The target, a tetratricopeptide repeat protein from Tumebacillus (possibly one domain of it): MSLEKKKVKALDLMEVKDYANAITLFKTIIQSPEFDTFEEKHLVYQSLGVSYLEMHAFDDAISALKASLACSPEPIETADYVTLADTHSFLSVAYEEKSAFGFDPVEGVKGAIAWH

The starting minibinder, 65 residues long: MIKYFRDFLISNHELIVVAYVLAYRMKNGEATDEDIEKLQRKRKNFEIQLERLEKRLKELEEKLQ

Predicted complex (target, then binder):
């Protein structure tokens, strides 16, 4: 099965909100030998990051979205710029939500102890 | 505010994904009526999330006056 067809299957899983299985399939795609030359690498990473974000796995979402940026082609058309802007927006959301959910009362107590 | 922006971004991504999958299936002669109905539902949901975001921004602007 081609990577494009596997990508579509993973996107179908996202549609039924099966993010866990979508993530597994995206990871399988990324681990495939053909992935290094796949033209849509950045889109695979972007959708992986969105799937992690939907599951509130913020560290994993940040890692995937950064990987998307790292392999993104230079933008040529408006759609390329929109895709990059979307990735940056998701990354910003992941950081902001991590900050809101990352402030754990236990972590706050640890910080106070460190002052003493 | 971040939740409203998150919901908007996710609804936009879902619309793009459904449009991509529909185009792929049309190219391979595999598109169904459900694929088309799904696109219409995602467009409607995107409009709802956009309205929610716009309303939230207006509320914040009013608080700053």
């Amino acid at each position: 099965m081609s990577l494009e067809k596997k990508k579509v299957k993973a996107l179908d899983l996202m549609e039924v909100k099966d993010y866990a299985n979508a993530i597994t399939l995206f990871k399988t795609i990324i681990q495939s030998p053909e992935f290094d030359t796949f033209e849509e690498k950045h889109l695979v990473y972007q959708s992986l990051g969105v799937s992690y974000l939907e599951m509130h796995a913020f560290d994993d979402a940040i890692s995937a979205l950064k990987a998307s940026l790292a392999c993104s082609p230079e933008p040529i058309e408006t759609a390329d710029y929109v895709t990059l802007a979307d990735t940056h927006s998701f990354l910003s959301v992941a950081y902001e939500e991590k900050s809101a959910f990352g402030f754990d009362p236990v972590e706050g107590v640890k910080g106070a102890i460190a002052w003493h | 505010m971040i939740k409203y922006f998150r919901d908007f971004l996710i609804s936009n991504h879902e619309l793009i994904v459904v449009a991509y999958v529909l185009a792929y299936r049309m190219k391979n002669g595999e598109a169904t009526d459900e694929d088309i109905e799904k696109l219409q539902r995602k467009r409607k949901n995107f409009e709802i999330q956009l309205e929610r975001l716009e309303k939230r921004l207006k509320e914040l602007e009013e608080k700053l006056q």

The site was mostly helical, with the target's hydrophobic Val8, Leu11, Met14, Val50, Phe90 and Val93 set among acids such as Asp12, Glu15, Glu54, Asp86 and Glu97. The binder laid its first helix along this surface, while its second reached the target's Glu15. All structures and binding outcomes here were computed, and none was measured.

The way I saw it, the first candidate, R25F, was a large loss for predicted binding. The binder's Arg25 had formed a salt bridge with the target's Asp12, and with phenylalanine there the binder could not be placed reliably. A ring cannot pair with a carboxylate, which probably explained it.

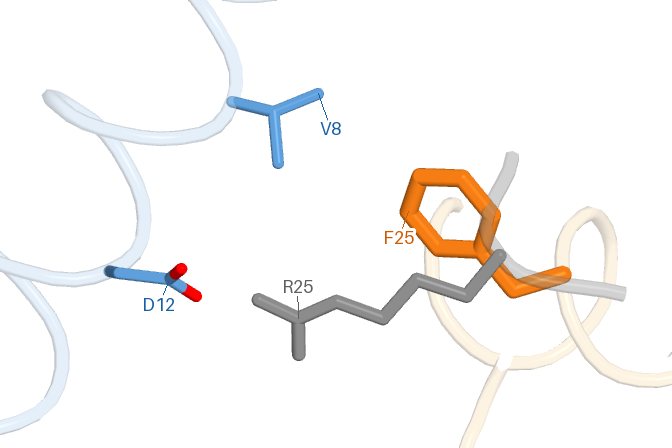
R25F overlaid on the earlier pose near Val8 and Asp12, with the old side chain gray, the new one orange and target residues blue. Dashes in these pictures mark polar contacts in a single prediction; the text follows the consensus of the predictions, so the two can differ.

With I10T and V18L together, the modelled interface was far worse than that of the running best. Thr10 hydrogen-bonded to the target's Glu54, where isoleucine had packed, and Leu18 lost valine's faint touch on Glu15. The binder's Phe8 gained the target's His116, but its His13 lost a hydrogen bond to Ser47. Neither replacement could be blamed individually.

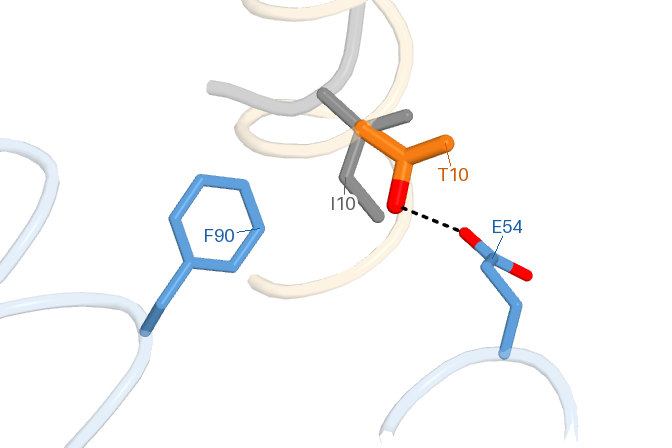
I10T beside the target's Glu54 and Phe90.

After N12K, the binder was predicted to bind tighter. Asn12, on the first helix, had only grazed the target's Asp86, whereas lysine packed against it and formed a salt bridge, presumably thanks to its extra reach and positive charge. This became the running best.

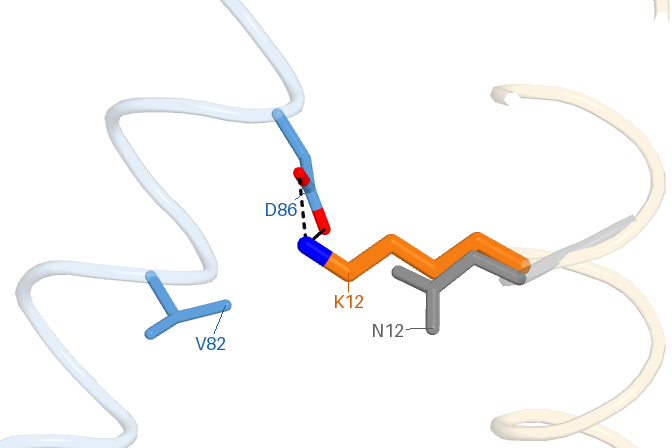
N12K with the target's Val82 and Asp86.

I read I2M as a non-event for predicted binding. Near the binder's N-terminus, methionine lay against the target's Val93 and Glu96 just as isoleucine had, so either greasy side chain seemed to serve. Ile2 stayed.

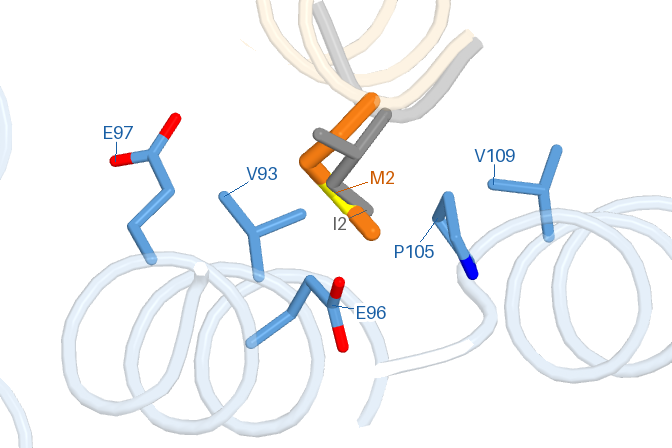
I2M among the target's Val93, Glu96 and Glu97.

The computed interface for H13Y fell far below that of the running best. The binder's His13 had sat against the target's Met14, Ser47, Val50 and Phe90, hydrogen-bonding to Ser47. The tyrosine variant had no dependable pose, so there were no new contacts to explain the drop.

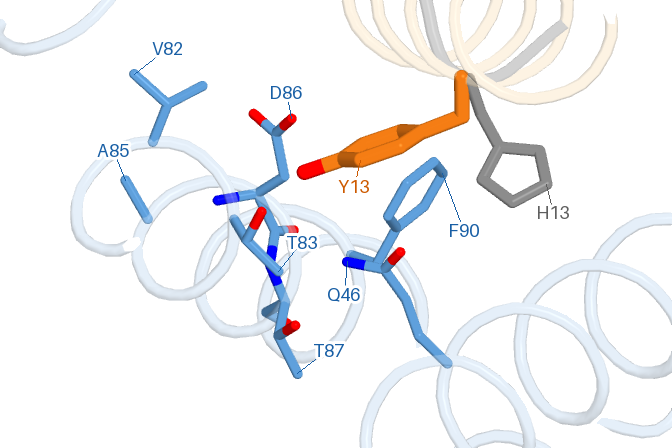
H13Y superimposed on the earlier pose, near the target's Gln46, Asp86 and Phe90.

After R6I, the binder was expected to bind much more loosely. Isoleucine kept Arg6's packing on the target's Val93 but gave up salt bridges to Glu54 and Glu97, and the binder's Ile2 slipped off Val93. I inferred that these two acids needed a positive partner.

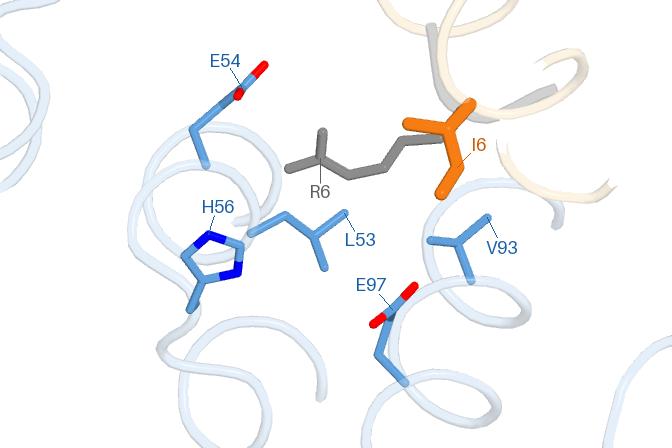
R6I with the target's Glu54, Val93 and Glu97.

To my eye, K38R made no real difference to predicted binding. On the second helix, arginine kept lysine's packing on the target's Glu15 and added a salt bridge. That may have been redundant, since the binder's Lys42 already paired with Glu15. Lys38 stayed.

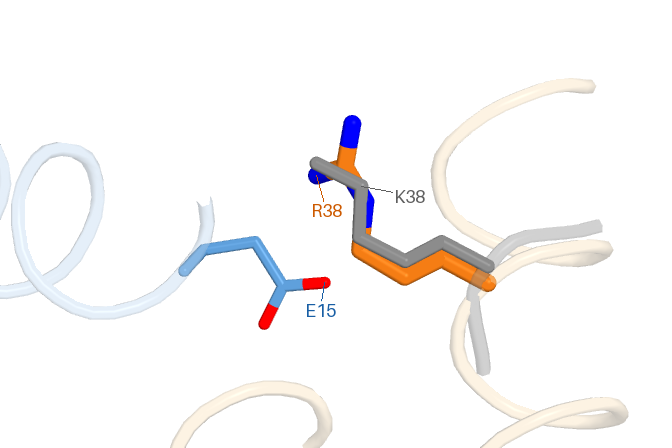
K38R next to the target's Glu15.

The modelled interface for K12R was about equal to that of the running best. Arginine held the salt bridge to the target's Asp86 without lysine's packing, suggesting that charge was what counted. Lys12 was retained.

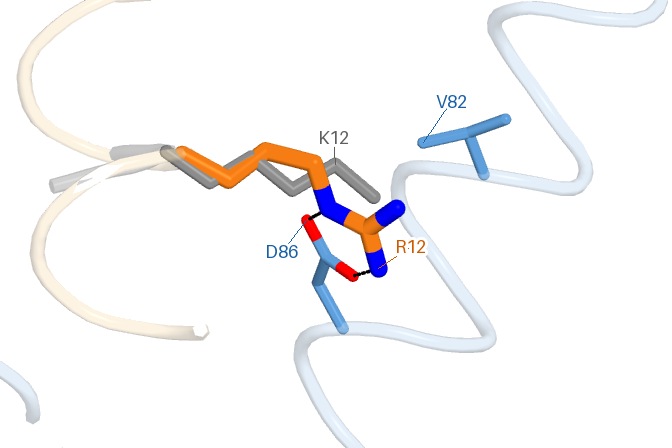
K12R facing the target's Val82 and Asp86.

After V17Y and R25F, predicted binding was far weaker. The binder's Val17 had rested on the target's Leu11 and its Arg25 had paired with Asp12, but now no convincing complex emerged. R25F had already done as much alone, so this said little about tyrosine at 17.

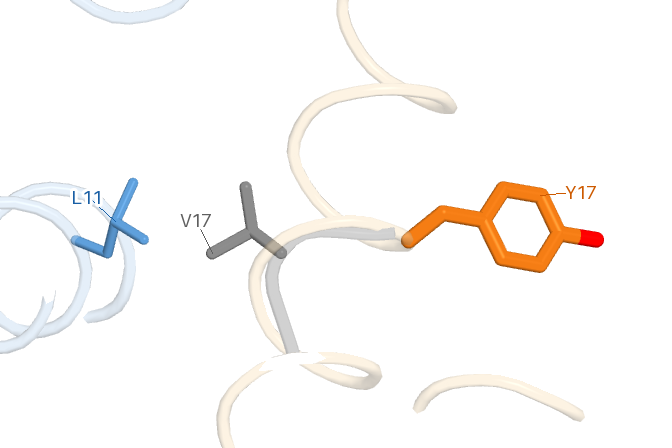
V17Y placed on the earlier pose beside the target's Leu11.

I took R25H with L53V to be a heavy loss for predicted binding. The binder's placement became uncertain once Arg25, the partner of the target's Asp12, and second-helix Leu53, which packed on Ile113, were gone. Histidine, short and mostly neutral, was plausibly a poor substitute for arginine, though the valine may have contributed.

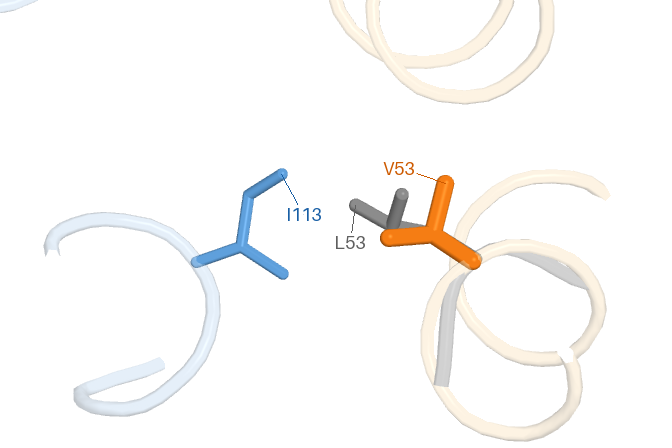
L53V laid onto the earlier pose near the target's Ile113.

For H13L, the computed interface was much poorer than that of the running best, and no trustworthy pose was found. Leucine might suit the target's Met14, Val50 and Phe90, but it lacks a ring and cannot hydrogen-bond to Ser47. That could be only part of the story, since tyrosine offers both and had also fared badly.

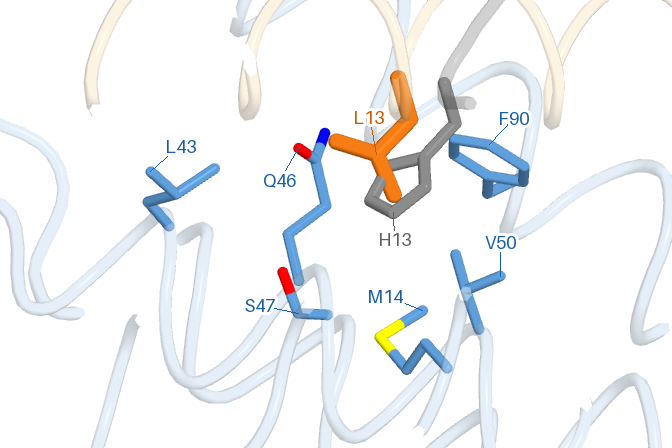
H13L amid the target's Met14, Ser47, Val50 and Phe90.

After F8W and I10E, the binder was predicted to hold far less tightly. Trp8 lost phenylalanine's contact with the target's His116, Glu10 put a negative charge beside Glu54, and the binder's His13 came away from Ser47. Repulsion was a reasonable suspect, though the two replacements were not separated.

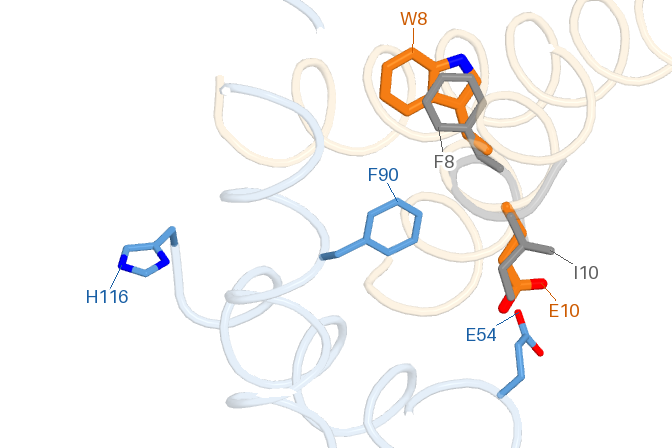
F8W and I10E with the target's Glu54, Phe90 and His116.

As I saw it, K12A with L53Y was a major loss for predicted binding. Ala12 was too short to reach the target's Asp86, and Tyr53 did not maintain leucine's packing on Ile113. Losing the salt bridge probably hurt, but its share was unclear.

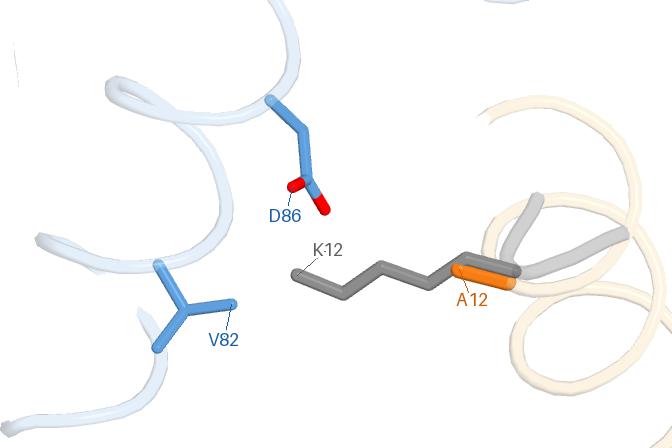
K12A opposite the target's Val82 and Asp86.

With F5R and H13Y, the modelled interface was better than that of the running best, and both were carried forward. Tyr13 reproduced histidine's packing on the target's Met14, Ser47, Val50 and Phe90, along with the Ser47 hydrogen bond. Arg5 merely brushed Ser89 and Val93, where phenylalanine had packed on both and on Val109. Since H13Y alone had been strongly disfavored, tyrosine apparently depended on the change at 5. The contacts did not explain why, and F5R was never tried alone.

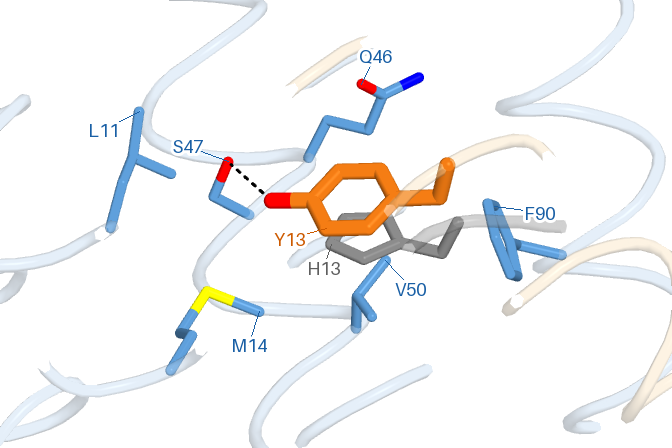
H13Y surrounded by the target's Met14, Ser47, Val50 and Phe90.

After I2M and I10M, the binder was expected to bind much as before. Met2 matched isoleucine's contacts with the target's Glu96 and Glu97, and Met10 added Val50 to Glu54 and Phe90, while the binder's Arg6 lost its packing on Val93. These small changes may have cancelled, and both isoleucines stayed.

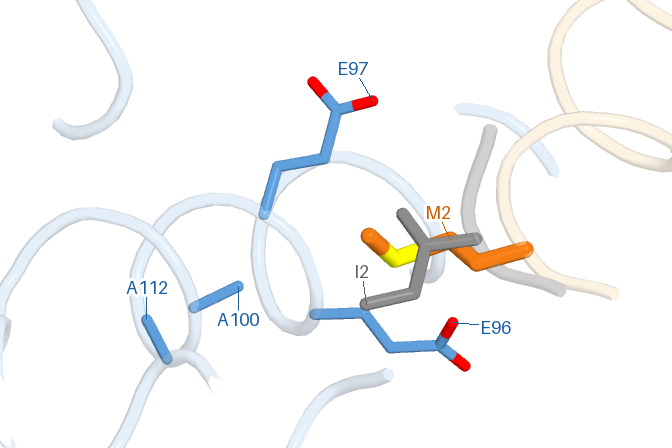
I2M near the target's Glu96 and Glu97.

I counted E14R as a large loss for predicted binding. The binder's Glu14 had paired with the target's loop residue Lys17, despite lying close to Glu54. Arginine left the binding mode unresolved, perhaps because it turned that attraction to Lys17 into repulsion.

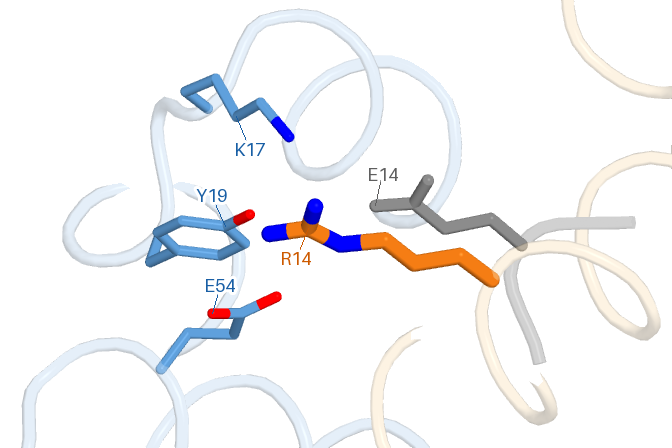
E14R overlaid on the earlier pose with the target's Lys17, Tyr19 and Glu54.

The computed interface for Y13Q with Y20F was far worse than that of the running best, with no credible pose. Glutamine removed the ring lying against the target's Met14, Val50 and Phe90. Phenylalanine kept a ring for Lys7 and Leu11 but lacked the hydroxyl for Tyr20's hydrogen bonds to Glu4 and Glu40. Either could have mattered.

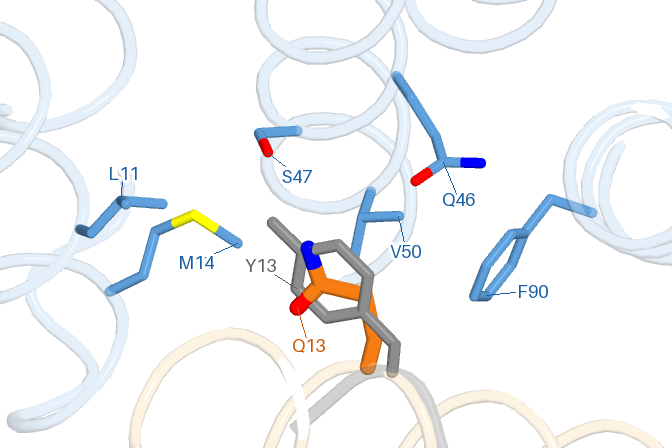
Y13Q with the target's Met14, Ser47, Val50 and Phe90.

After R6E and I10L, predicted binding was much looser. The pose shifted and neither new residue held a consistent contact, so Arg6's bridges to the target's Glu54 and Glu97 went, along with Ile10's packing on Glu54 and Phe90. An acid facing two acids seemed the likelier cause, given R6I, but leucine was not tested separately.

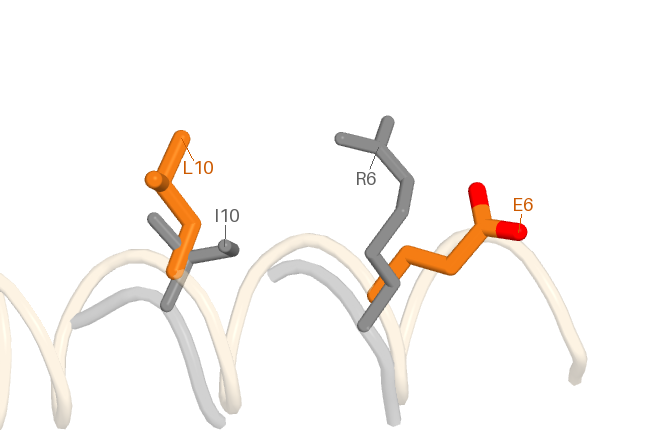
R6E and I10L, with the old binder laid onto the new pose and no target residue close enough to draw.

The best design overall carried F5R, N12K and H13Y, and had a confidently modelled interface and far better predicted binding than the start: MIKYRRDFLISKYELIVVAYVLAYRMKNGEATDEDIEKLQRKRKNFEIQLERLEKRLKELEEKLQ

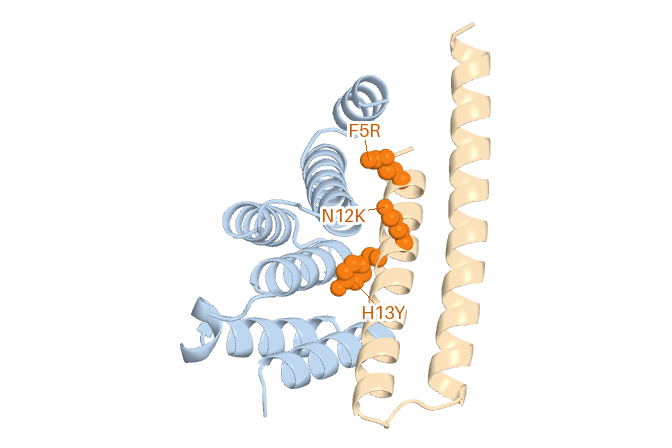
The final complex, with the target pale blue, the binder pale orange and side chains differing from the start as orange spheres.

The predictions favored a first helix that answered the target's charges: arginine at binder position 6 for Glu54 and Glu97, lysine or arginine at 12 for Asp86, arginine at 25 for Asp12, and glutamate at 14 for Lys17. At 13 they favored a hydrogen-bonding ring against the target's Met14, Ser47, Val50 and Phe90, either histidine with Phe5 or, better, tyrosine with Arg5. Isoleucine and methionine both served at 2 and 10, as did lysine and arginine at 38.

The binder's Leu9, Val17, Tyr20, Val21 and Tyr24 supplied further packing, on the target's Phe90, Leu11 and Val8 among others, though none was varied alone. The predictions argued against removing or reversing the first helix's paired charges, against leucine at 13, and, less certainly, against polar residues at 10 or disturbing the binder's Leu53.